Client: The target is the reactive intermediate/imine deaminase from Desulfonatronum.

Target sequence: MKHCIATPDAPKAIGPYSQAVRTGNLLFLSGQLPLDPQTMQFVPGGIAEQTRQVLTNARAVLKAAGSDLEQVVKATVLLKDMNDFAAMNGVYGEFFTSDHPARSTFQVAKLPLDALVEIELIAEIQE

Starting minibinder: GLREVAERFGLTEEEARGYYEEFVERSRKLIEYVMAMEGLTEQDRREIAASFAEIFRNFVRKKLQ

Folding the sequences together gives this model.
């Protein structure tokens, strides 16, 4: 049975989608954008600051669903510019420190709201 | 509305309007993204409107910190 996740600690899902959906022991997160969850404004700065906010938002969604970063099994990283990979990866490594998820990283033509980075996650939920 | 925000934060309506105009300008891309959506139900529209009202109140709160 499908369960939709919503938390005020991550950017609101404005539109016909959920912040995450649980089915069985799997949790599917919507791609996270570098928005302040309170104001829906982009955080100041570039790729490093945006990546940190994206992963902070993703963690808030994970925790609302009873999960956390160590239960993530797949990450998909979408970059506006592949030249940002090293800076993104540096910040990413601060969040995923061991037993790393499977990962795909690639460049896209455009991201919502002209973001530099978007990350979606698949995670497990115990029990 | 603006009157509600003015009362909540102890602002004149002119001050609240100034924050609203700043919020709209900063949220232009989000507003355009939402306005381009098709197939929204009446319920979807009400939820979106409520979300923007909440986001605007939080914007004002953060500006006054």
């Amino acid at each position: 049975m499908k369960h939709c996740i919503a938390t005020p600690d991550a950017p609101k899902a404005i539109g016909p989608y959920s912040q995450a959906v649980r089915t069985g022991n799997l949790l599917f997160l919507s791609g996270q954008l570098p928005l302040d969850p309170q104001t829906m404004q982009f955080v100041p700065g570039g790729i490093a600051e945006q990546t940190r906010q994206v992963l902070t938002n993703a963690r808030a969604v994970l925790k609302a669903a009873g999960s956390d970063l160590e239960q993530v099994v797949k990450a998909t990283v979408l970059l506006k510019d592949m030249n940002d990979f090293a800076a993104m990866n540096g910040v990413y490594g601060e969040f995923f420190t061991s037993d790393h998820p499977a990962r795909s990283t690639f460049q896209v033509a455009k991201l919502p709201l002209d973001a530099l980075v978007e990350i979606e996650l698949i995670a497990e939920i115990q029990e | 509305g603006l009157r509600e925000v003015a009362e909540r934060f102890g602002l004149t309506e002119e001050e609240a309007r100034g924050y609203y105009e700043e919020f709209v300008e900063r949220s232009r891309k989000l507003i355009e993204y939402v306005m381009a959506m098709e197939g929204l139900t009446e319920q979807d529209r009400r939820e979106i409107a409520a979300s923007f009202a909440e986001i605007f109140r939080n914007f004002v709160r953060k500006k006054l910190q």

Consultant: All structures and binding effects here are computed predictions, with no experimental measurements behind them.

Client: What does I48V do, in the binder's third helix?

Consultant: The modelled interaction stays about the same. Valine is one carbon shorter than isoleucine but still rests against the target's Ile14. The starting design remains the template, the best so far against which each mutant is compared.

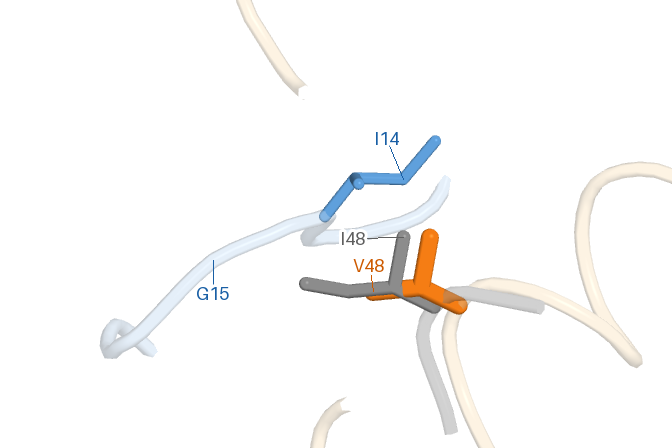
I48V beside target Ile14 and Gly15, with the old side chain gray, the new one orange and target residues blue. Dashes in these pictures mark polar contacts in a single prediction; some don't hold up in repeat predictions, and the text doesn't count them.

Client: And E54N, further along that helix?

Consultant: Predicted binding hardly moves. Glu54 lies against the target's Lys12 and forms a salt bridge with it, whereas the shorter, neutral asparagine makes no lasting contact. That charge pair seems to contribute little.

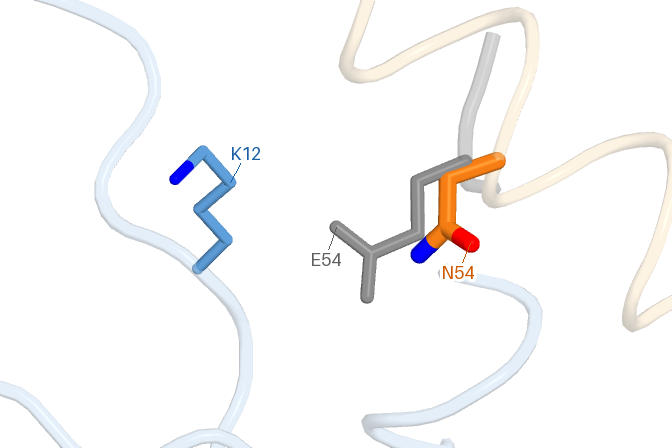
E54N with target Lys12.

Client: What about Y33F, in the second helix?

Consultant: There is no real shift in the modelled interaction. Either ring packs against the target's Leu113, so the hydroxyl looks dispensable here. The binder's Leu30 loses touch with Leu113, at no evident cost.

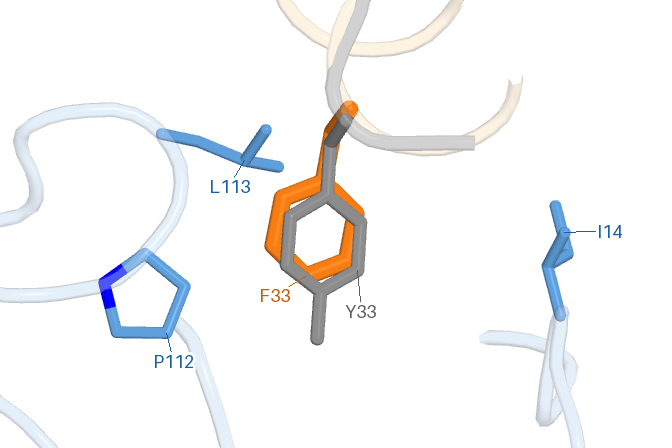
Y33F near target Ile14, Pro112 and Leu113.

Client: How does K62R fare, near the end of the third helix?

Consultant: It leaves the modelled interaction level. Arginine keeps the positive charge and takes over lysine's salt bridge to the target's Asp36.

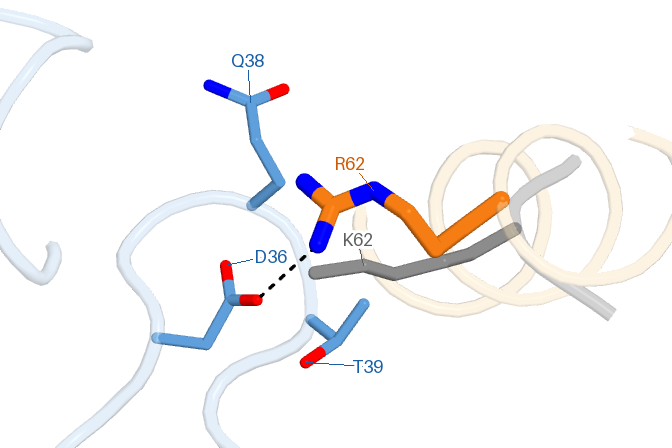
K62R with target Asp36, Gln38 and Thr39.

Client: What happens with I48Y?

Consultant: The modelled interaction gets stronger. Tyrosine still packs on the target's Ile14 and adds a hydrogen bond to the backbone of Gly15. Pairing a greasy ring with a polar tip probably suits this loop, and appears to outweigh the packing lost between binder Leu30 and Tyr33 and target Leu113, and between binder Glu54 and target Lys12. This mutant becomes the template.

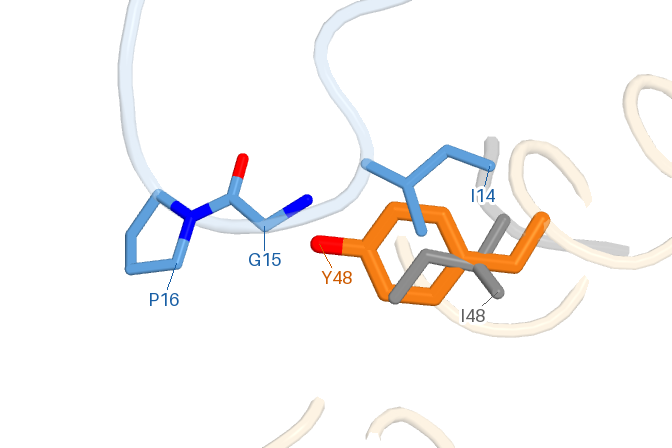
I48Y beside target Ile14, Gly15 and Pro16.

Client: What about Y48F+F59Y, both in the third helix?

Consultant: Together they weaken the modelled interaction. Phe48 keeps the target's Ile14 but has no hydroxyl for Gly15, while either ring at 59 only grazes target Thr39 and Gln41. Binder Val34 gains contact with Ile14, and Glu54 loses its salt bridge. The missing hydrogen bond is a plausible cause, but the two changes cannot be separated.

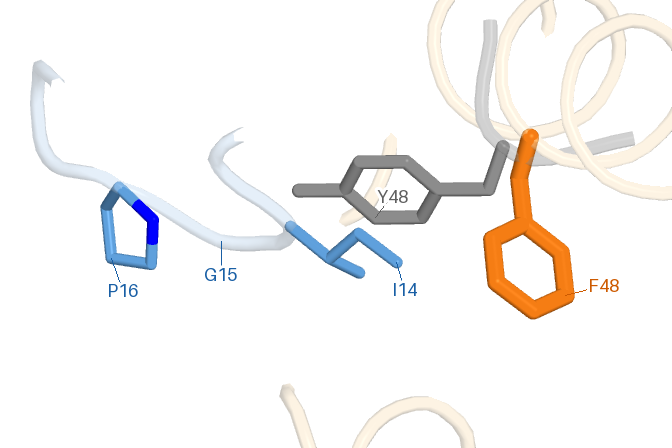
Y48F beside target Ile14, Gly15 and Pro16.

Client: And R26A, in the second helix?

Consultant: The predicted strength is essentially unchanged. Arg26 hydrogen bonds to the target's Gln41, which alanine scarcely reaches, and binder Leu30 regains target Leu113. The bond looks optional, but the template keeps arginine.

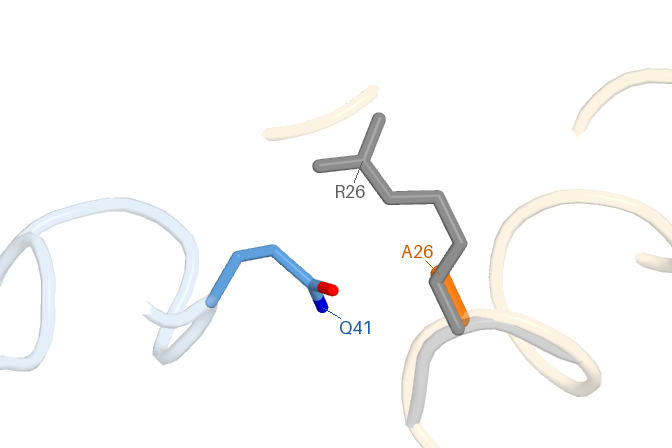
R26A with target Gln41.

Client: What does L30K do, a turn further on?

Consultant: The modelled interaction gets much weaker. Leu30 nestles against the target's Ile14 and Met40, and with lysine there is no reliable binding pose. Placing a charge among those oily side chains is probably costly.

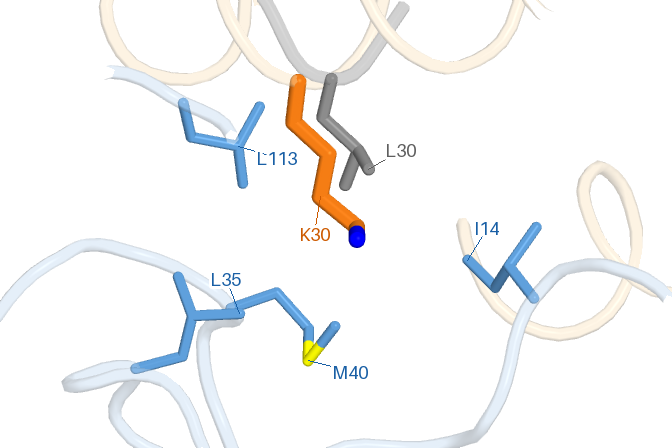
L30K among target Ile14, Leu35, Met40 and Leu113.

Client: How about S27I, in the same helix?

Consultant: Predicted binding weakens. Ser27 hydrogen bonds to the target's Gln41, which isoleucine's side chain cannot do, and its branched bulk may also crowd the site. The mutant's pose is too uncertain to tell which matters.

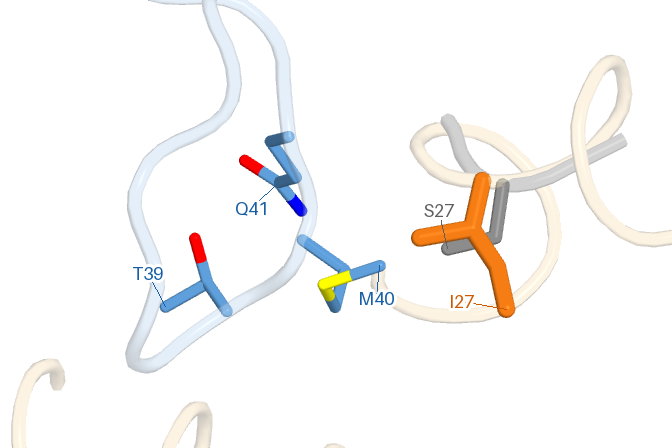
S27I near target Thr39, Met40 and Gln41.

Client: And Y48I+F59Y?

Consultant: The modelled interaction comes out weaker, with no dependable pose. Restoring isoleucine removes the hydroxyl that bonds to the target's Gly15, consistent with the earlier advantage of Tyr48. The effect of Tyr59 alone remains unknown.

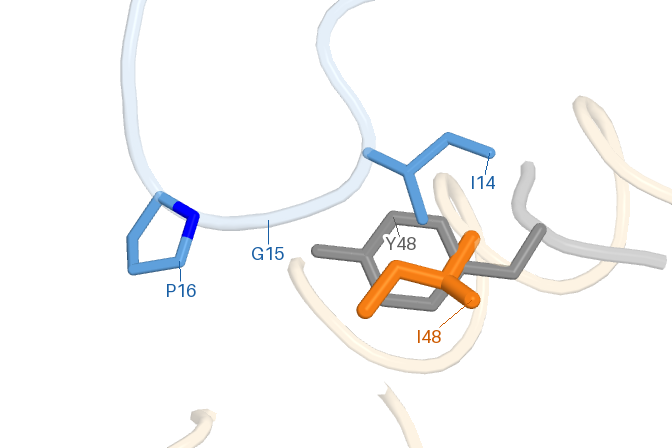
Y48I beside target Ile14, Gly15 and Pro16.

Client: What comes of R26K?

Consultant: The modelled interaction holds steady. Lysine keeps the charge but only brushes the target's Gln41. As with alanine, giving up arginine's hydrogen bond seems to cost little.

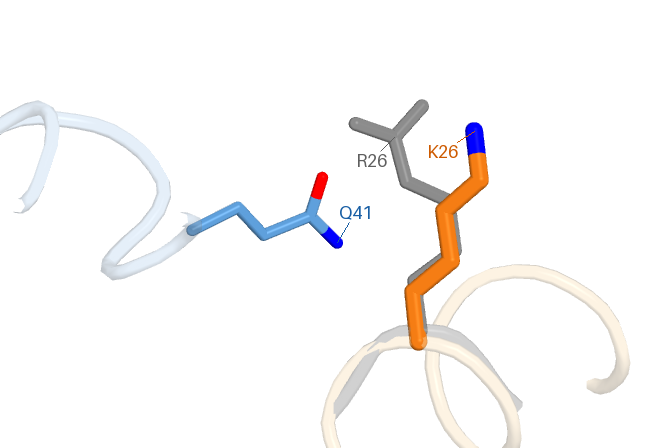
R26K with target Gln41.

Client: And E54Q?

Consultant: It makes no appreciable difference to predicted binding. Glutamine matches glutamate's length without its charge, and the salt bridge to the target's Lys12 disappears with nothing stable replacing it. That echoes the asparagine result.

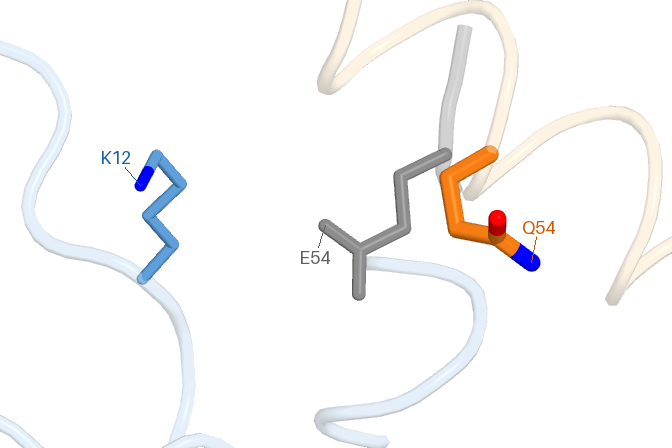
E54Q with target Lys12.

Client: What does S51W do, in the middle of the third helix?

Consultant: The modelled interaction becomes much stronger. Serine touches only the target's Lys12, while tryptophan spreads across Lys12, Ile14 and Met40, probably covering hydrophobic surface that serine leaves open. Binder Tyr48, Ile55 and Phe59 also gain packing on target Lys12, Gln38 and Thr39, respectively, though Glu54 loses its salt bridge. Trp51 joins Tyr48 in the template.

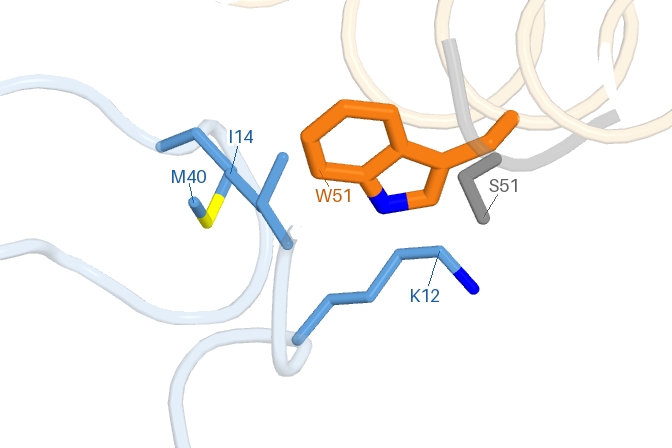
S51W with target Lys12, Ile14 and Met40.

Client: What about L30F?

Consultant: This gives a weaker modelled interaction. In the current template Leu30 packs on the target's Met40. Phenylalanine reaches Ile14 as well, but binder Phe59 comes away from target Thr39. The rigid ring may fit less comfortably, though the contacts alone do not settle it.

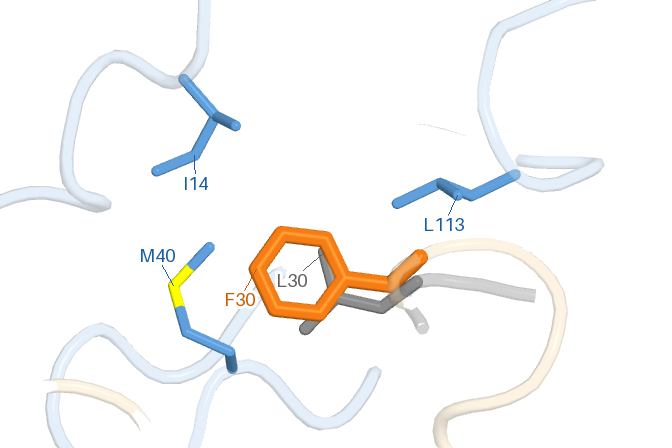
L30F among target Ile14, Met40 and Leu113.

Client: And M37L+I55F, in the connecting loop and the third helix?

Consultant: The pair strengthens the modelled interaction. Met37 packs on the target's Ile14, whereas Leu37 sits against Gly15. Phe55 keeps isoleucine's contacts with target Thr39 and Met40 and trades Gln38 for Lys12, whose long carbon chain can lie against a ring.

Elsewhere, binder Leu30 regains Leu113, Phe52 meets Ile14, and Tyr48's bond to Gly15, which has lapsed in the template, returns. Packing is lost between Tyr48 and Lys12, Trp51 and Met40, and Phe59 and Thr39. The overall fit seems better, but neither change can be credited alone. Both enter the template.

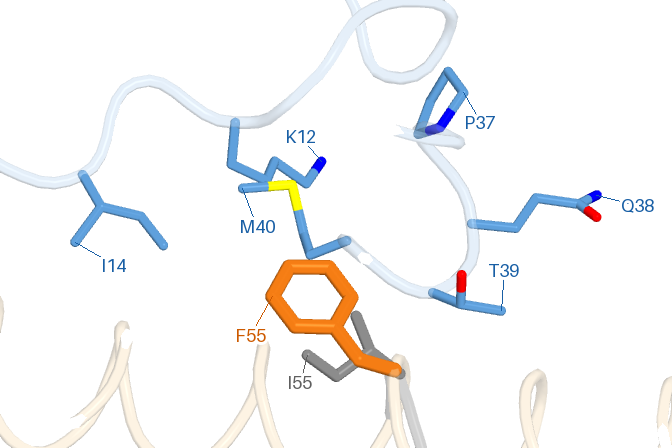
I55F with target Lys12, Ile14, Pro37, Gln38, Thr39 and Met40.

Client: How does L30W fare?

Consultant: The modelled interaction weakens sharply. Tryptophan keeps leucine's contacts with the target's Ile14, Met40 and Leu113 and even hydrogen bonds to the Met40 backbone, yet binder Phe52 loses Ile14. As with phenylalanine, a large ring may disturb the surrounding packing despite making an extra contact.

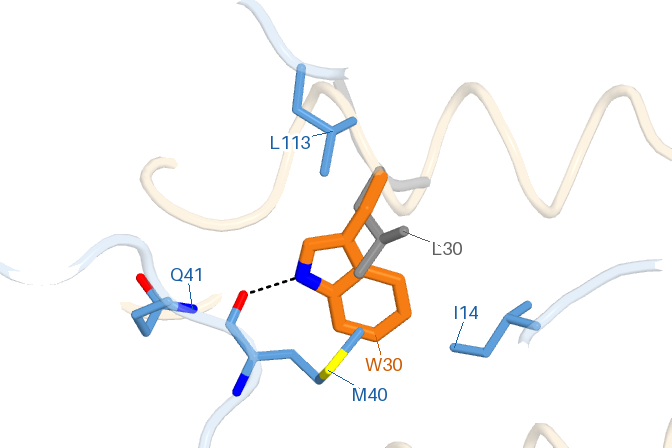
L30W among target Ile14, Met40, Gln41 and Leu113.

Client: Which design is best overall?

Consultant: The template carrying M37L+I48Y+S51W+I55F. Its modelled interaction is much stronger than the starting design's, and its interface is predicted with confidence.

Final sequence: GLREVAERFGLTEEEARGYYEEFVERSRKLIEYVMALEGLTEQDRREYAAWFAEFFRNFVRKKLQ

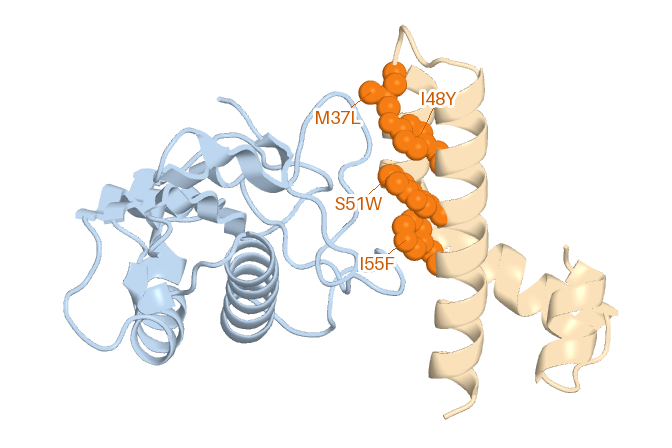
The final complex, with the target pale blue, the binder pale orange and side chains that differ from the start as orange spheres.

Client: So what does this target want from a binder?

Consultant: The predictions favor hydrophobic cover for the target's loops around Lys12, Ile14 and Met40, with aromatic rings supplied by the third helix. That means tryptophan at binder position 51 and tyrosine at 48, whose hydroxyl can reach the Gly15 backbone. Phe55 and Leu37 are favored as a pair. Position 30 prefers leucine to lysine or a large ring, and 27 prefers small, polar serine to isoleucine beside target Gln41.

Around that core, the final model has binder Tyr33 and Phe52 against target Ile14, Lys29 paired with Asp114, Asn58 bonded to Gln38, and Lys62 paired with Asp36, though their importance is not established. Positions 26 and 54 tolerate losing their polar contacts, and conservative changes at 33 and 62 look neutral. The predictions argue against adding charge or bulk at 30, putting a branched hydrophobic side chain at 27, or giving up Tyr48.